# Substitutions in a nanobody against a LytTR family protein

The target was a LytTR family DNA-binding domain-containing protein from Flavobacteriales.

Target sequence: MARIYAVTLIPAKDDNIIMRGENKLDILKIRKDDLICVSNSQNYVEIFFIDGSELKTKLIRSTLKKIQNDFDFLVQVHRSHLINPSHFKAWKNQDTISLTQIELPVSKNYREYLLTL

Starting nanobody, numbered sequentially along the chain: QVQLVESGGGLVQAGGSLRLSCAASGRTFSVHAMGWFRQAQGKEREFVATIRLSGGSTYYTNSVKGRFTISRDDATNTVYLQMNSLKPEDTAIYYCAASLVRAGVIAVSELLYDYWGQGTQVTVSS

Predicted starting complex, target first:
């Protein structure tokens, strides 16, 4: 499948974040606005982010608790999912939200809070 | 490292049923979700259904809810799409896809799928 990207003059932004895990090489440097969501899988978190026109993921050894402590702009929507609110698009139904390229379940415990945003 | 082979397509009258199969082989231990996409002639490929292989939770696009069922046979590494109450609008090439994404996201974007089958034609006549 052919990859599509555009080459444009993009001003530098100072809103980069660095996400670190337990291992030395667990490092991801991305723009804050490119982070979509962070999801737990056992002893890892899977970070979903945009890189150009592509959707990419990275596994780092960490927990959602540590990630949310480090990045308090992330909103928990499920025991296993944190989202970047800037990527929130719509409710698909009472229990599902859509983000950029991704849909996630929302737990009942978090639904009321998420509806106030 | 994962090969997917679809089967079960064909021609069927509106209101009828078909069952698609997708056999996975190779490094299947790394696959965490499997799904079905379809592409009608002249249109973009669209999501149909997905299943998480651990836990078995399923998700469907709205136009097929209640008519299509995705399921898995753990013993044979095969995923099925049971298609009932078929409509001419369901005519398409159906693709099986496999995802290496570990987290329990709802994998509705084809960008979340790493391996693809060759497709099987389903034609629903009126």
């Amino acid at each position: 499948m052919a990859r599509i990207y555009a080459v444009t003059l993009i001003p530098a932004k100072d809103d980069n974040i660095i996400m670190r895990g337990e291992n030395k090489l667990d490092i991801l440097k991305i723009r804050k606005d490119d982070l979509i969501c962070v999801s737990n899988s056992q002893n890892y978190v899977e970070i979903f982010f945009i890189d150009g026109s592509e959707l990419k993921t990275k596994l780092i050894r960490s927990t959602l608790k540590k990630i949310q402590n480090d990045f308090d702009f992330l909103v928990q929507v499920h025991r296993s999912h944190l989202i970047n609110p800037s990527h929130f698009k719509a409710w698909k139904n009472q229990d599902t939200i859509s983000l950029t390229q991704i849909e996630l379940p929302v737990s009942k415990n978090y639904r009321e809070y998420l509806l106030t945003l | 490292q994962v090969q997917l082979v679809e089967s079960g397509g064909g021609l069927v009258q509106a209101g009828g049923s078909l069952r698609l199969s997708c056999a996975a082989s190779g490094r299947t231990f790394s696959v965490h979700a499997m799904g079905w996409f379809r592409q009608a002639q002249g249109k973009e490929r669209e999501f149909v259904a997905t299943i998480r292989l651990s836990g078995g939770s399923t998700y469907y696009t709205n136009s097929v809810k209640g008519r299509f069922t995705i399921s898995r046979d753990d013993a044979t590494n095969t995923v099925y799409l049971q298609m009932n109450s078929l409509k001419p609008e369901d005519t398409a090439i159906y693709y099986c896809a496999a995802s290496l994404v570990r987290a329990g996201v709802i994998a509705v974007s084809e960008l979340l799928y790493d391996y693809w089958g060759q497709g099987t034609q389903v034609t629903v006549s009126s």

Every structure and binding outcome below came from computation rather than experiment.

## Round 1: A103→Y

It would seem that A103→Y left predicted affinity far lower, and the starting sequence remained the parent. The binder's A103, in CDR3, had nestled against target S39, E46 and F48, its backbone hydrogen-bonded to E46. The variant could not be placed reliably, probably because a tyrosine ring needed more room than this site offered.

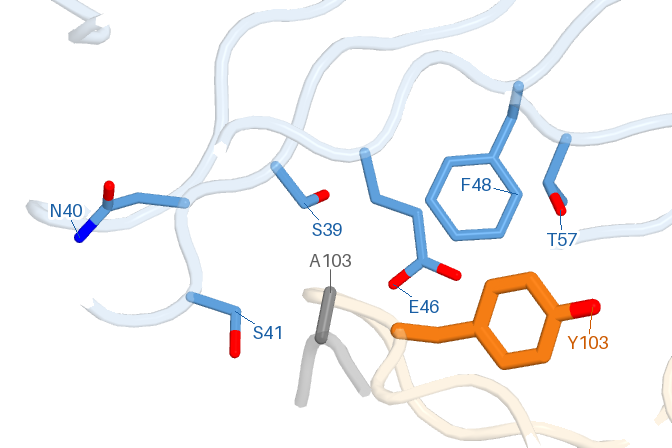
A103→Y overlaid on the parent's pose near target S39, E46 and F48, with the old side chain gray, the new one orange and target residues blue. Here and below, any dashes link polar atoms that lie close in one sampled model; some don't hold up in repeat predictions, and the text doesn't count them.

## Round 2: R102→Y + I106→W

Once R102→Y + I106→W was introduced, the modelled interaction weakened sharply, and the pair was dropped. In CDR3, R102 had touched target L59 and bonded through its backbone to E46. The binder's I106 had lain against target E103, L104 and P105, pairing backbones with E103. No dependable pose emerged, and either aromatic ring might have disrupted these close fits.

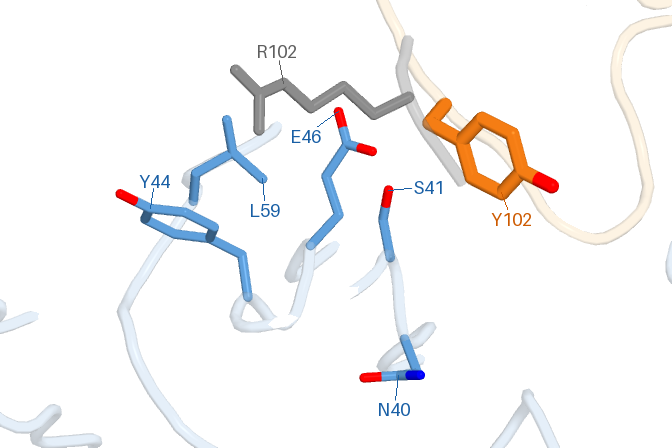
R102→Y overlaid on the parent's pose near target Y44, E46 and L59.

## Round 3: G104→S + S109→M

Judged against the parent sequence, the G104→S + S109→M variant had a far looser predicted hold and was discarded. In CDR3, G104 had only grazed target H81 and P105, while S109 had hydrogen-bonded to target Q101. The variant's placement was uncertain. Losing either glycine's backbone freedom or serine's hydroxyl could have been responsible.

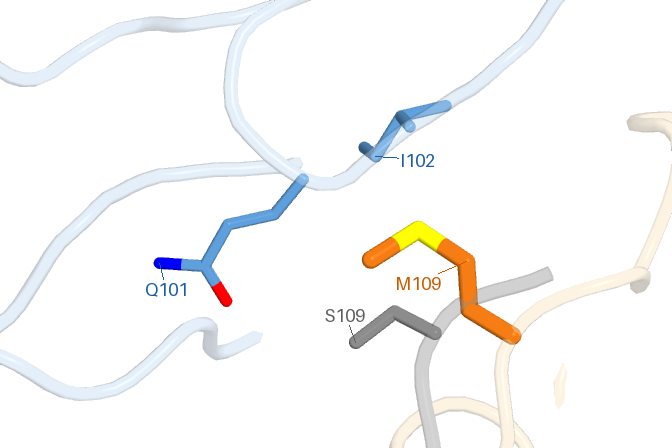
S109→M beside target Q101 and I102.

## Round 4: L111→Q

Applied to the parent sequence, L111→Q favored binding in the model and was carried forward. Leucine at this CDR3 position had simply rested on target L55. Glutamine kept that contact and added a hydrogen bond to the L55 backbone, suggesting that its amide reached a polar group that leucine could not use.

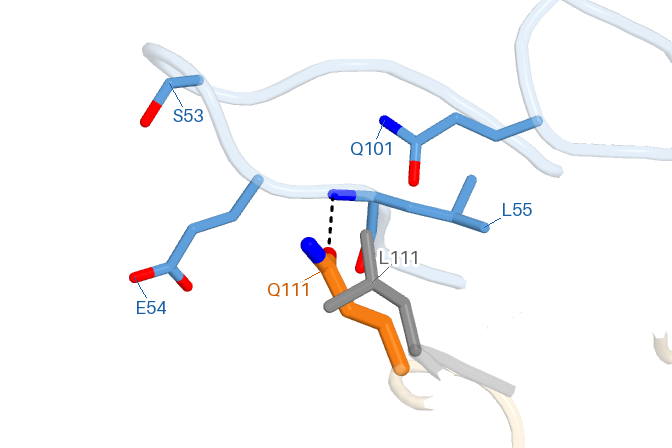
L111→Q beside target S53, E54, L55 and Q101.

## Round 5: R102→P + S109→T

Put simply, R102→P + S109→T was predicted to make the binder stick far less tightly, and it was rejected. No credible pose was found. Proline lacks a backbone NH and restricts loop shape, which may have broken the bond from binder position 102 to target E46. Threonine retained a hydroxyl, but its extra methyl could have crowded target Q101.

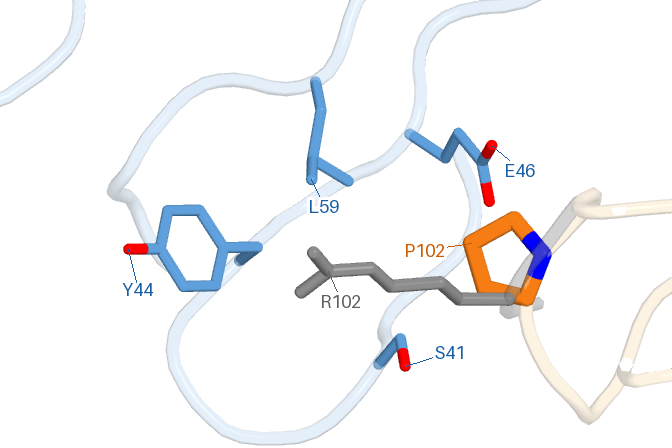
R102→P overlaid on the parent's pose near target S41, E46 and L59.

## Round 6: A103→S + A107→L

When A103→S + A107→L was introduced into the parent sequence, predicted binding improved, and both were kept. The binder's S103 gave up alanine's contact with target F48, preserved the S39 contact and backbone bond to E46, and added a hydrogen bond to E46. Binder Y59 also regained a bond to target E103 seen at the start.

Position 107, also in CDR3, had no lasting target contact before or after. A small hydroxyl suiting the E46 carboxylate was thus the likelier explanation, although neither substitution was tried alone.

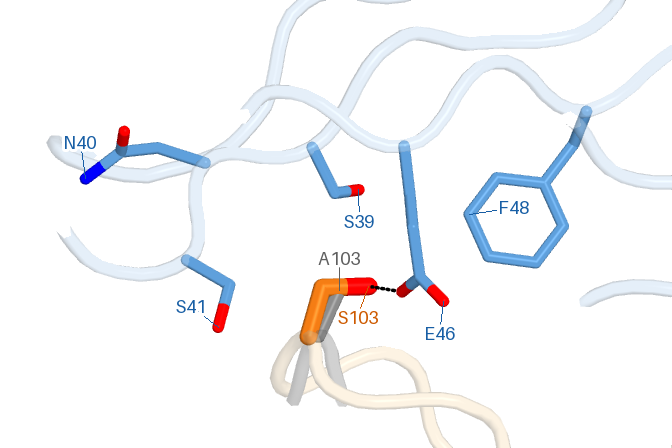
A103→S beside target S39, E46 and F48.

## Round 7: V108→F

It would seem that V108→F left computed affinity much lower, so valine stayed. In CDR3, V108 had leaned on target E103, whereas phenylalanine spread across target Q101, I102 and E103. The wider contact did not explain the loss, though the ring may have fitted this partly polar surface poorly.

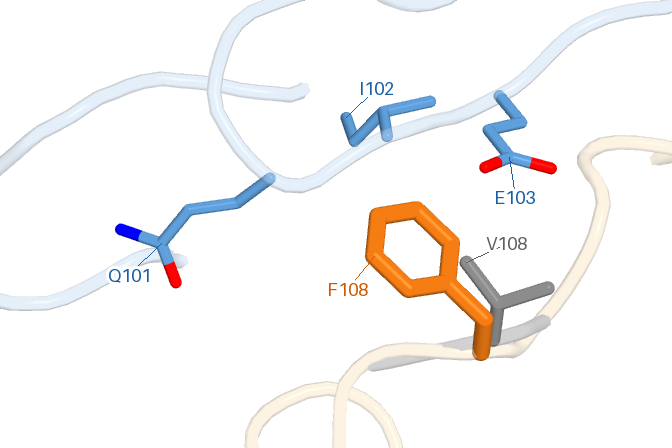
V108→F beside target Q101, I102 and E103.

## Round 8: Y59→F + V108→G

Once Y59→F + V108→G was introduced, the predicted interaction weakened, and the parent sequence stood. Without its hydroxyl, CDR2 position 59 lost its hydrogen bond and only brushed target E103, while G108 no longer held contact with the target. A bond that binder Q111 had by then formed to target Q101 also disappeared. Any of these losses could have contributed.

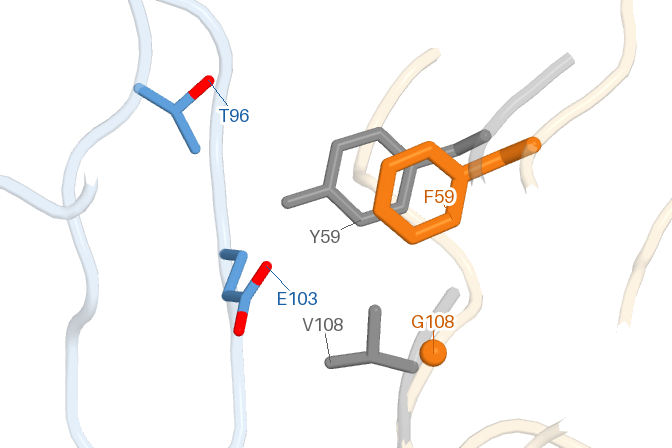
Y59→F + V108→G near target T96 and E103.

## Round 9: V101→S

Applied to the parent sequence, V101→S was computed to favor binding and was adopted. This CDR3 residue exchanged a nonpolar contact with target F48 for a hydrogen bond to E46. Binder R102 gained a bond to target Q42, and binder V108 and S109 settled against target I102 and Q101, respectively, although the bond from binder Y59 to target E103 lapsed. A small donor beside E46 apparently helped seat the whole loop.

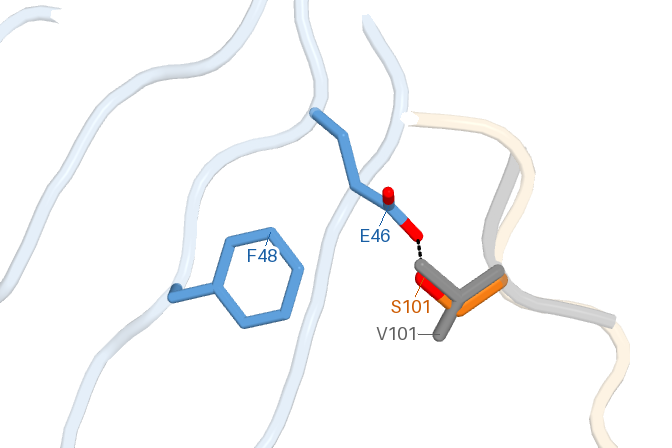
V101→S beside target E46 and F48.

## Round 10: V105→F + S109→A

Put simply, V105→F + S109→A made the binder stick far less tightly in the model, and neither was retained. In CDR3, V105 had occupied a hydrophobic patch formed by target F48, I102 and L104. The variant had no trustworthy pose. Phenylalanine may have overfilled the patch, but alanine also removed the hydroxyl that bonded to target Q101.

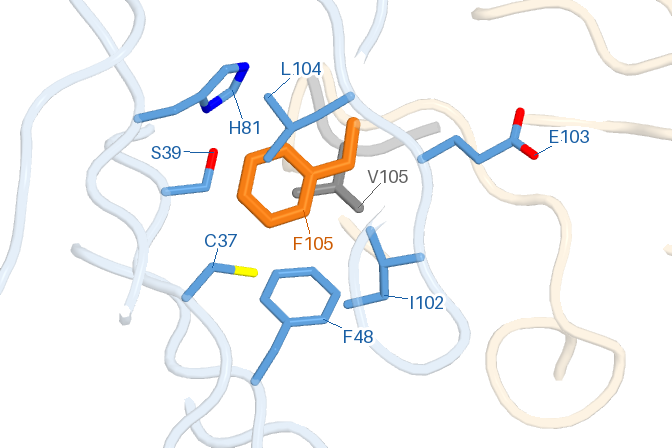
V105→F among target F48, H81, I102 and L104.

## Round 11: R102→I + V108→D

When R102→I + V108→D was introduced into the parent sequence, predicted binding was greatly weakened, and the pair was set aside. The binding geometry was unresolved. Isoleucine could not supply arginine's hydrogen bonds to target S41 and Q42, and aspartate would have put a negative charge where valine had touched target I102 and the acidic E103. Either was a plausible cause.

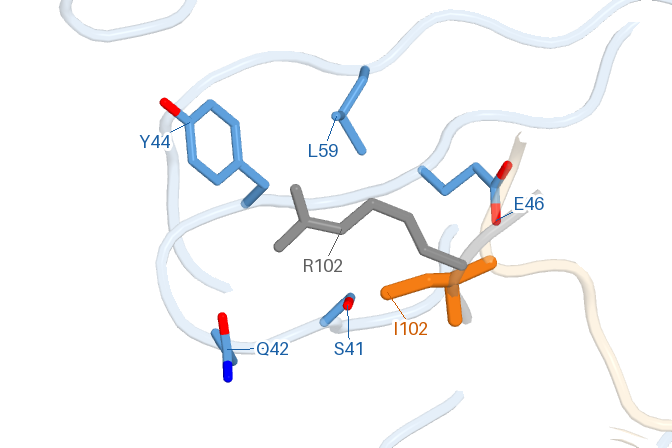
R102→I overlaid on the parent's pose near target S41, Q42, E46 and L59.

## Round 12: S109→R

It would seem that S109→R left predicted affinity far lower, so serine remained. Arginine still touched target Q101 but no longer hydrogen-bonded to it. Binder Q111 lost its bonds to target L55 and Q101, and V108 left target I102, although binder Y59 recovered its bond to target E103. The long side chain probably displaced this end of CDR3.

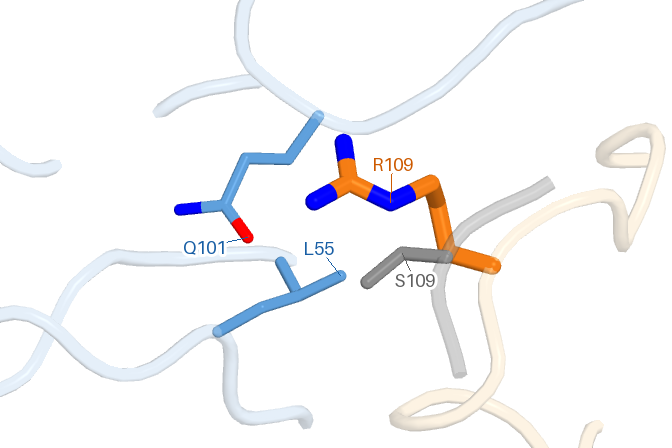
S109→R beside target L55 and Q101.

## Round 13: S30→I + Y59→N

Once S30→I + Y59→N was introduced, the modelled interaction strengthened, and the variant became the parent sequence. Neither position 30 in CDR1 nor position 59 in CDR2 touched the target consistently, before or after. The binder's framework residue Y60 did gain a backbone hydrogen bond to target K92. The benefit appeared indirect and could not be assigned to either substitution.

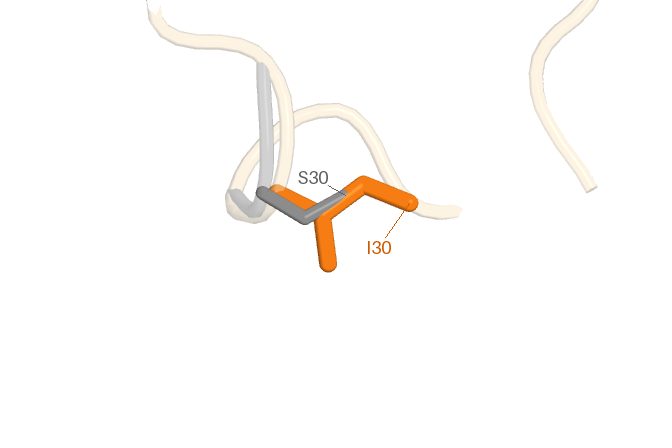
S30→I, with no target residue near enough to be drawn.

## Round 14: S101→N

Judged against the parent sequence, the S101→N variant had a much looser computed hold and was discarded. Asparagine still hydrogen-bonded to target E46, and binder S109 gained a bond to the target Q101 backbone. However, binder R102 lost its backbone bond to target E46 and its contact with L59, and binder S103 left target S39. The larger donor seemed to keep its own bond at its neighbors' expense.

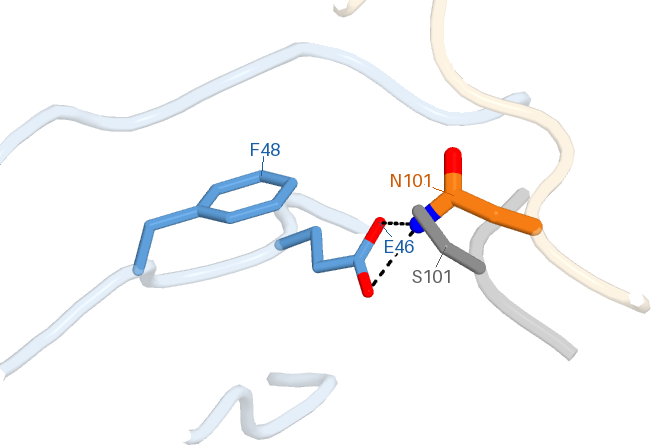
S101→N beside target E46 and F48.

## Round 15: S101→V + Q111→E

Applied to the parent sequence, S101→V + Q111→E strongly disfavored predicted binding and was rejected. Valine returned to target F48 and surrendered the E46 bond, reversing round 9. Glutamate preserved glutamine's contacts with target L55 and Q101, while the bond from binder S109 shifted to the Q101 backbone. The reversal probably cost something, and new negative charge near target E54 may have added to the loss.

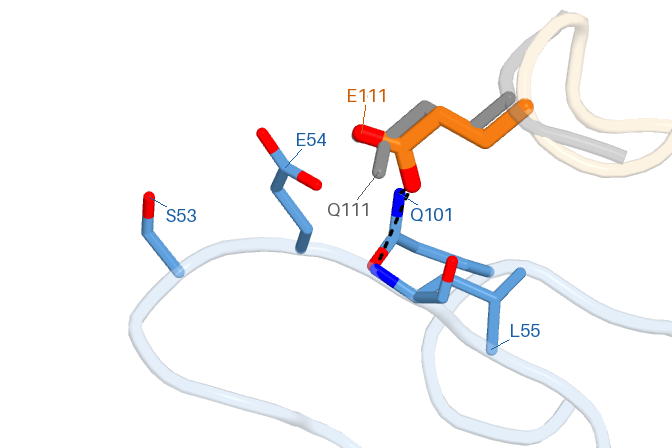
Q111→E beside target E54, L55 and Q101.

## The resulting design

The best design came from round 13 and carried S30→I + Y59→N + V101→S + A103→S + A107→L + L111→Q. It had a confidently modelled interface and was predicted to bind far better than the starting nanobody.

Final sequence: QVQLVESGGGLVQAGGSLRLSCAASGRTFIVHAMGWFRQAQGKEREFVATIRLSGGSTNYTNSVKGRFTISRDDATNTVYLQMNSLKPEDTAIYYCAASLSRSGVILVSEQLYDYWGQGTQVTVSS

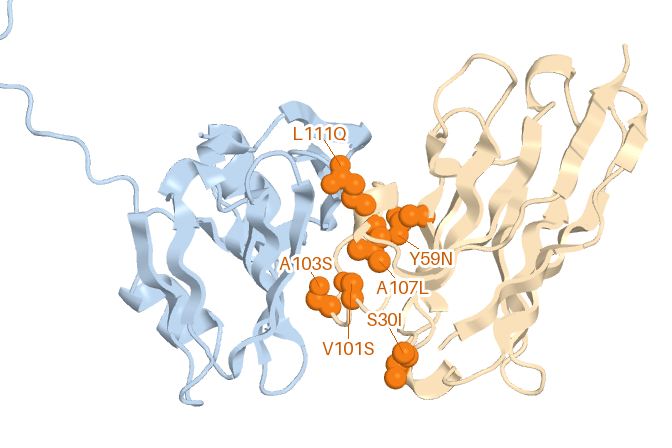
The whole final complex, with the target pale blue, the binder pale orange and side chains that differ from the start as orange spheres.

## What the predictions favored for this target

CDR3 carried most of the interface, supported by the framework bond from Y60 to target K92. The predictions favored small hydrogen-bond donors around target E46, with serine at binder positions 101 and 103. Between them, R102 reached target Q42 and L59, and it was replaced only in pairs that fared poorly. Near target Q101 and the L55 backbone, neutral polar side chains were preferred, namely the binder's S109 and Q111.

Aliphatic residues supplied the nonpolar fit. Binder V105 sat on target F48, I102 and L104, and binder I106 ran along target E103 to P105, pairing backbones with E103. Binder V108 met target I102 and E103, while binder L112 covered target F48 and L55.

The clearest thing to avoid was extra bulk at binder positions 101, 103, 108 and 109, where single substitutions brought large predicted losses. Paired substitutions cast less certain doubt on aromatics at 105 and 106, proline at 102 and acids at 108 and 111. Overall, the predictions favored adding hydrogen bonds with side chains close in size to those they replaced.